User: A tyrosine on a helix beside the final strand marks the binding site of my target, a UspA domain-containing protein from Verrucomicrobiota. The binder is an 83-residue minibinder.

Target: MNTHRPDIRSVLGRVKASYPRIQHLLVPLDFSGKSRQALRYAVPLAQKFSAKVHLVHVLRPGRKADRMDLPRRQEEAWRRLVAMAARLLPPRLPTGNLVLTGEPARQILAAAAKLDADLIVLTTKGHGGLKRMLLGSTAEYVMRHAPCPVVSIRRR

Starting design: MLDFEPGKVYVLFKSKDLTLRLIPLDSDNKRGVLVLESKDLEIELHFTAPQSAVAMMEYKDGDKKYYLTVSADLKDAEYEIEV

Predicted starting complex, target first:
Amino acid sequence: MNTHRPDIRSVLGRVKASYPRIQHLLVPLDFSGKSRQALRYAVPLAQKFSAKVHLVHVLRPGRKADRMDLPRRQEEAWRRLVAMAARLLPPRLPTGNLVLTGEPARQILAAAAKLDADLIVLTTKGHGGLKRMLLGSTAEYVMRHAPCPVVSIRRR
Amino acid sequence: MLDFEPGKVYVLFKSKDLTLRLIPLDSDNKRGVLVLESKDLEIELHFTAPQSAVAMMEYKDGDKKYYLTVSADLKDAEYEIEV
């Protein structure tokens, strides 16, 4: 028996059909369980559109003493990012990995522009709907200034 | 974007398990948010015309799962919703 799907096309009387071309998804990660939720969402989306997933982690340089360790911290972050990609992404999915250093929101936006990202995928803890202004400062800044659309994901 | 009122919530689709809403954000009808909401997950797609975008949410109907693809072809301020 065919499942009955909602007929969204009755809404499309005001919208003409065309599929977007999605080639590059950007997924900022901080290695938390929440940031991995964005990756789990992005995988099926990238598969549907045969898009490349770019994983981005931004290291803050820290205080002066911490900057002396920056090359080691970058290498460690790179290994964690590569290991996460190998564990969580389908083997045939095109993937790029980036470890950047600086202020997270600005580095995410710069990466999106450089990569011609078609979509940024984030997770938030904030309220949905009309109360999204309570999002974290990095996510809010990215949403306001992104050169492409931003998907934010919140578990209920 | 069609002549929607800024700040008004338009329910484009509603079922038992899934709601799709459009929230236009400015008077030029260029910025907006599409909100896909289910029991377990809320997805907001923030866009600025003439951007094209897609969001996907797992939608369950009976024993099957569907992905709702919401696409905004903003060349003429138009939206496409695929189920």

How does the binder meet that tyrosine, Y41?

Reply: Binder I43 rests against it, and M56 hydrogen bonds to it through the backbone. Alongside, binder residues 40 to 46 pair with target V150 to R156, extending the target's sheet. Every structure here, and every gain, loss or lack of change, is computed rather than measured.

User: What happens with the binder substitutions R21Q and E44P?

Reply: Predicted binding is greatly reduced, and the variant cannot be placed reliably. Binder R21 has no steady target contact, but E44 pairs its backbone with target S152 and hydrogen bonds to the backbone of G129. Proline lacks the amide hydrogen used in strand pairing, making E44P the likelier cause. The starting design stays.

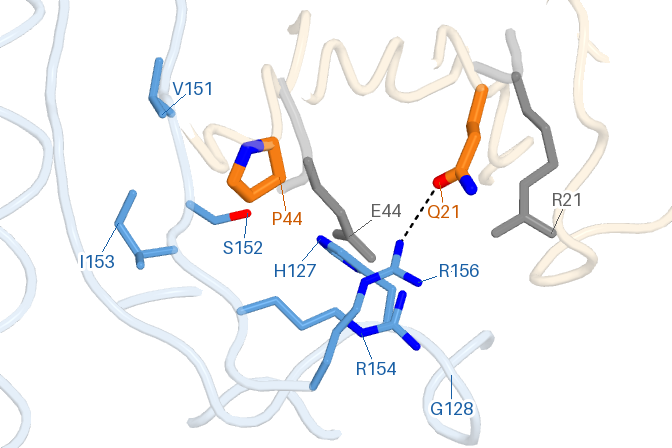
E44P and R21Q with target residues including S152 and R154, with old side chains gray, new ones orange and the target blue. Only one of the repeated predictions is pictured each time, with dashes for its possible hydrogen bonds; some don't hold up in repeat predictions, and the text doesn't count them.

User: And L45F, E78M and E82V?

Reply: This variant underperforms in silico, with no dependable pose, and is dropped. Binder L45 only grazes target L119 and P149 to V151, where phenylalanine may not fit. Binder E78 lies against target K16 and E82 hydrogen bonds to Y19, so losing these carboxylates could also matter.

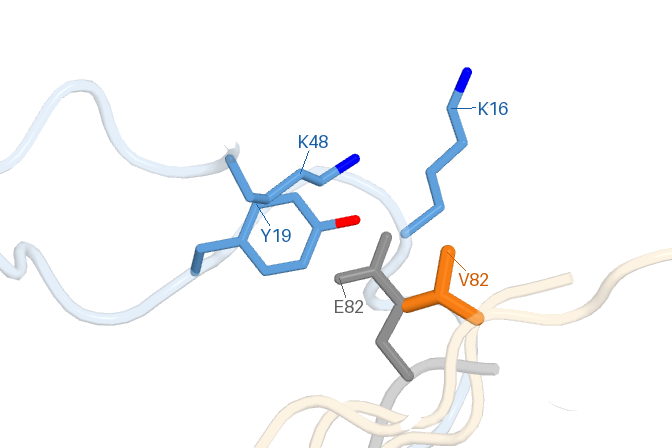
E82V with target K16, Y19 and K48.

User: What about I23A, Q51A and Y79F?

Reply: Predicted binding is essentially unchanged, so the starting design is retained. Binder A23 still reaches target L130. Position 51 loses target C148 and P149, and position 79 its faint contact with L12 and K16. Binder F47 also leaves target P149, suggesting that some contacts around this loop are dispensable.

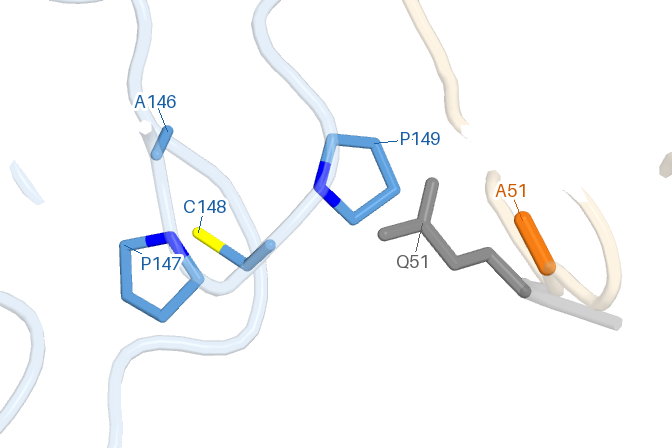
Q51A with target A146 to P149.

User: How do D40G and I43V fare?

Reply: Predicted affinity increases, making this the best design so far. Binder G40 keeps the backbone bond to target R156, which needs no side chain. V43 keeps target Y41 and adds I153, so the shorter branched residue may fit better between them. Some other contacts with R156 disappear, and neither substitution can take sole credit.

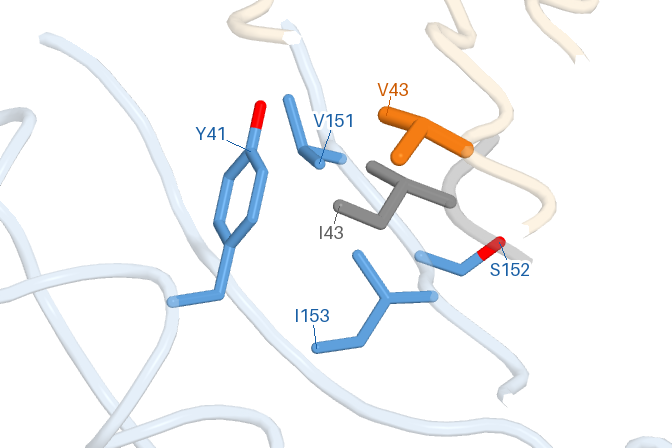
I43V with target Y41 and V151 to I153.

User: On that design, what do A55F and E82G do?

Reply: The modelled interaction gets weaker and the binder shifts, so neither is kept. Binder A55 skims target Y41, and phenylalanine adds only a glancing touch on V151. Glycine at 82 gives up glutamate's contacts with target K16 and Y19, and may also loosen its strand.

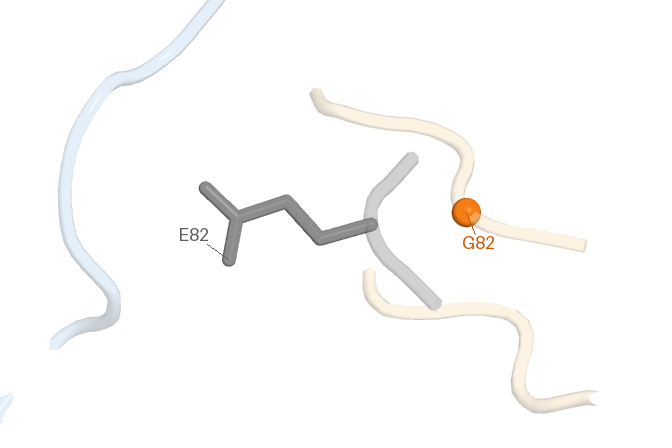
E82G, with the old binder laid onto the new pose and no target residue near enough to draw.

User: What about P6I, L41D and M56L?

Reply: Predicted affinity decreases sharply, leaving no credible pose, and the variant is discarded. Binder P6 has no steady target contact, while L41 leans on target R155, and M56 touches L45 and bonds to Y41 through its backbone. Aspartate is a poor strand former, and branched leucine may fit worse than flexible methionine, but their effects cannot be separated.

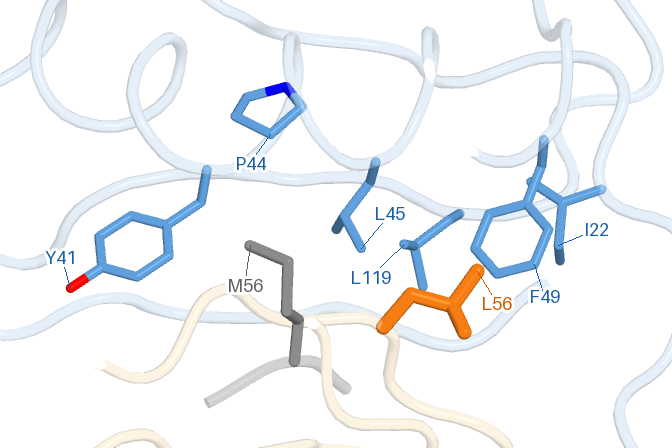
M56L with target residues including Y41, P44 and L45.

User: And E42K with I81L?

Reply: Predicted binding is weaker, so both are left behind. Binder position 42 keeps its backbone bond to target R154, but its salt bridge gives way to neighbouring positive charges. The pose moves, and binder E37 loses its salt bridge to target R156. Neither residue at 81 holds a target contact, so repulsion is the likelier explanation.

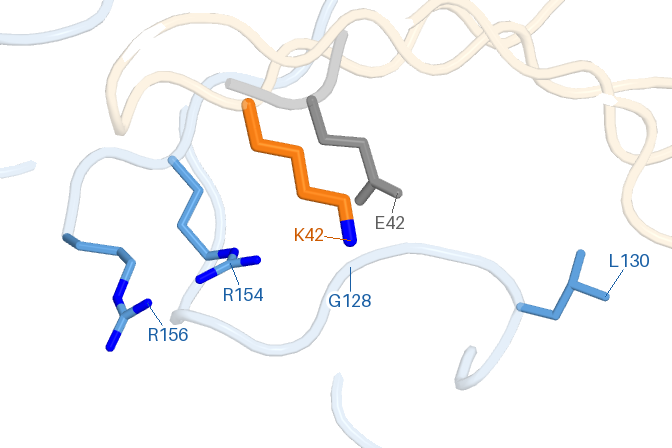
E42K with target G128, L130, R154 and R156.

User: What comes of N29R and L45V?

Reply: The modelled interaction gets stronger, and this becomes the best design so far. Binder position 29 has no steady target contact either way. V45 touches target V151 as leucine does, and valine's preference for strands may help. Elsewhere, binder Q51 gains a hydrogen bond to the backbone of target P147, V54 reaches I22 and Y67 reaches P44, while A53 leaves P149.

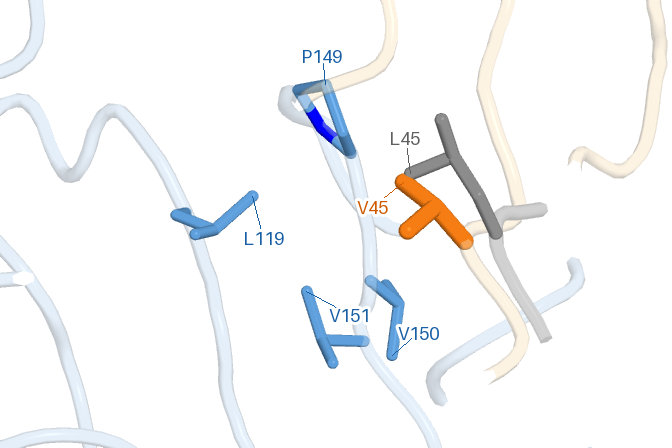
L45V with target L119 and P149 to V151.

User: How about K39V and M57A?

Reply: The variant underperforms badly in silico, has no trustworthy pose and is set aside. Binder K39 only brushes target R155, and M57 has no steady target contact, so the contacts do not explain this.

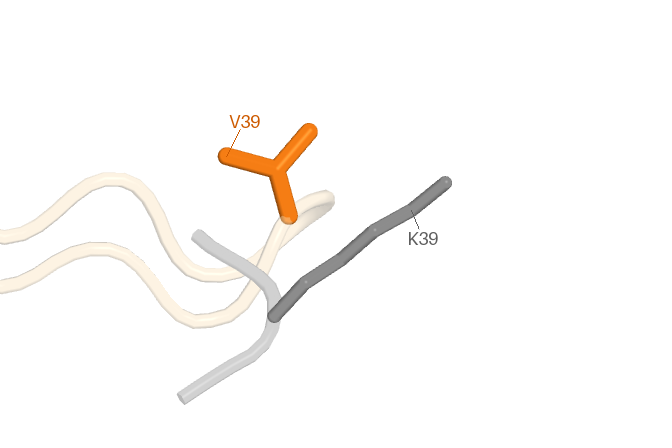
K39V, with the variant laid onto the earlier pose and no target residue near enough to draw.

User: What do G40E, H46A and S71Y do?

Reply: Predicted binding is improved, giving a new best design so far. Binder E40 and A46 keep their backbone bonds to target R156 and V150, although A46 loses M143. Serine at 71 touches target Y19, whereas tyrosine also covers P20 and F49, a patch suited to an aromatic ring. The pose shifts, and binder D76 gains a salt bridge to target K16 while E82 loses its hydrogen bond to Y19. The added ring is a plausible contributor, but is not tested alone.

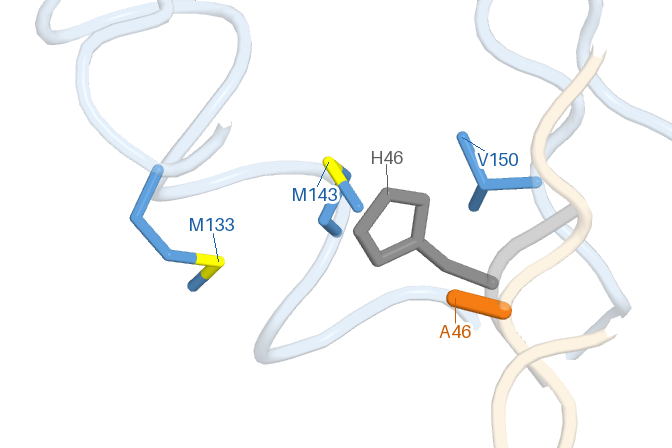
H46A with target M133, M143 and V150.

User: From there, what about S52I and A55M?

Reply: Predicted binding is much weaker, and the variant is not kept. Binder I52 touches target P20 just as serine does, while M55 loses alanine's slight contact with Y41. The binder moves and its D76 salt bridge to target K16 breaks, perhaps because the added bulk disturbs the fit.

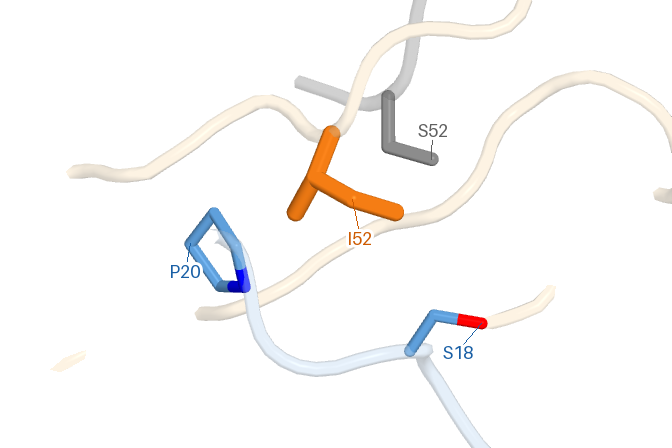
S52I with target S18 and P20.

User: And L41D with E78A?

Reply: Predicted affinity decreases, so the best design so far stands. Binder D41 trades leucine's contact with target Y41 for salt bridges to R40 and R155. A78 leaves target K16 and only grazes V15 and A17. As the pose shifts, binder D76 loses its salt bridge to K16 and L68 leaves I8. The new charge pairs apparently cannot repay these losses.

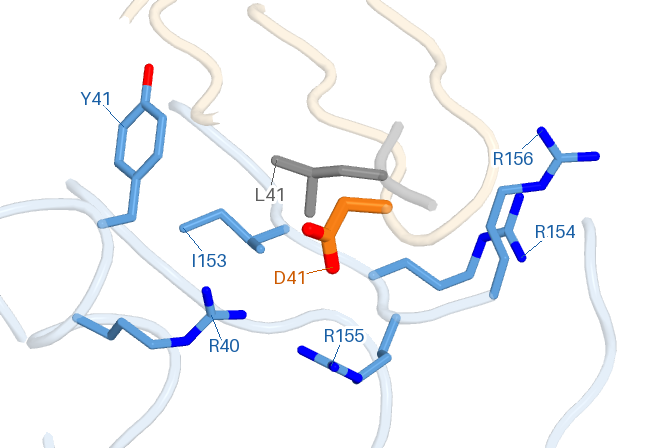
L41D with target residues including R40, Y41 and R155.

User: What happens with K39V and V45L?

Reply: The modelled interaction gets far weaker, with no reliable placement, and both are dropped. Binder V45 sits against target V151, but earlier designs accommodate leucine there. K39 now only skims target R156, yet both variants carrying K39V lose their pose. Valine may distort this binder loop, though it is never tested alone.

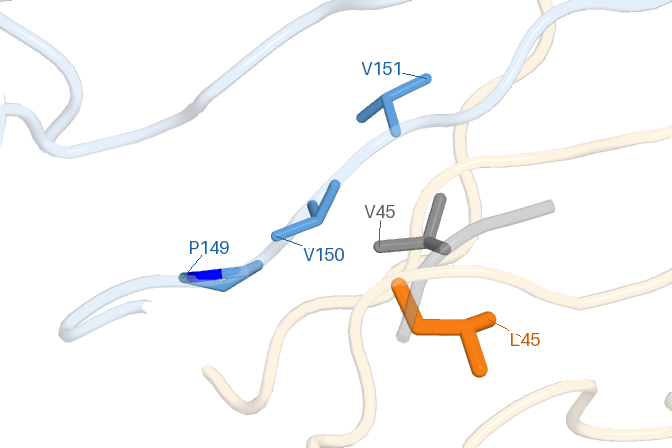
V45L with target P149 to V151, the variant laid onto the earlier pose.

User: What about Q51E and Y66I?

Reply: Predicted binding is reduced, so neither carries forward. Binder E51 still touches target C148 and P149 but loses the hydrogen bond to the P147 backbone, presumably because glutamate cannot donate one as glutamine does. Position 66 has no steady target contact before or after. Binder D76 also loses its salt bridge to target K16, and E78 its contact there.

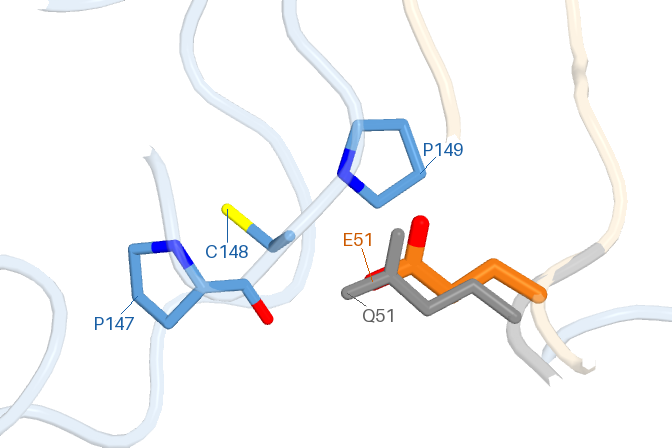
Q51E with target P147, C148 and P149.

User: How do V43F and D76E fare?

Reply: Predicted affinity decreases steeply, no convincing pose remains, and the variant is rejected. Binder V43 nestles against target Y41 and I153, where phenylalanine could crowd the paired strands. D76E keeps the charge that pairs with target K16 but lengthens the side chain, and may contribute too.

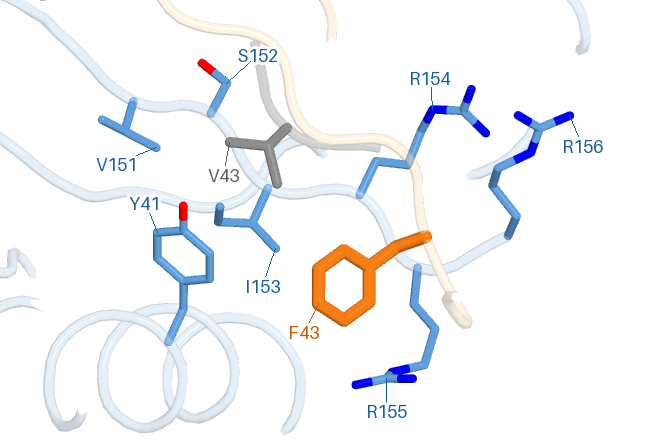
V43F with target residues including Y41 and I153, the variant laid onto the earlier pose.

User: And F13I with Y79E?

Reply: Predicted binding is greatly reduced, again without a dependable pose, and neither is adopted. Binder F13 rests on target V11, while Y79 has no steady target contact. Removing both aromatic rings might destabilize the binder's own sheet, but the interface contacts cannot settle that.

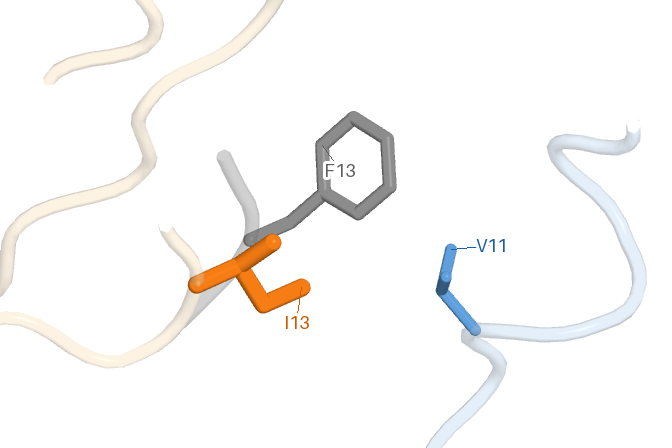
F13I with target V11, the variant laid onto the earlier pose.

User: Which design is best overall?

Reply: The one carrying N29R, D40E, I43V, L45V, H46A and S71Y. Its predicted binding is far stronger than the starting design's, and its interface is modelled with confidence.

Final design: MLDFEPGKVYVLFKSKDLTLRLIPLDSDRKRGVLVLESKELEVEVAFTAPQSAVAMMEYKDGDKKYYLTVYADLKDAEYEIEV

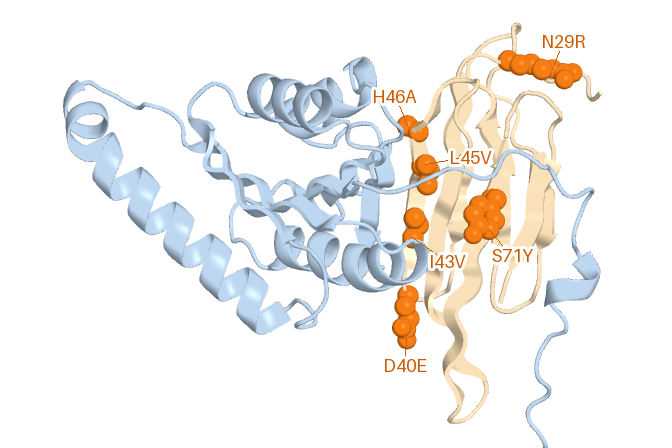
The whole final complex, with the target pale blue, the binder pale orange and side chains that differ from the start as orange spheres.

User: What does this target want from a binder?

Reply: The predictions favor a strand whose positions 40, 42, 44 and 46 pair through the backbone with target R156, R154, S152 and V150. Between them, they favor modest hydrophobic side chains: leucine at 41 against target Y41, valine at 43 against Y41 and I153, and valine at 45 against V151.

Around that strand, the favored design places binder M56 against target P44 and L45, Y71 over Y19, P20 and F49, and a hydrogen bond donor at 51 near P147. Acidic binder residues meet the target's positive charges, E37 with R156, E42 with R154 and D76 with K16.

The predictions disfavor variants with proline at 44, aspartate at 41, lysine at 42, valine at 39, phenylalanine at 43 or 45, or added bulk at 55. Since the substitutions always come in groups, each preference remains an inference.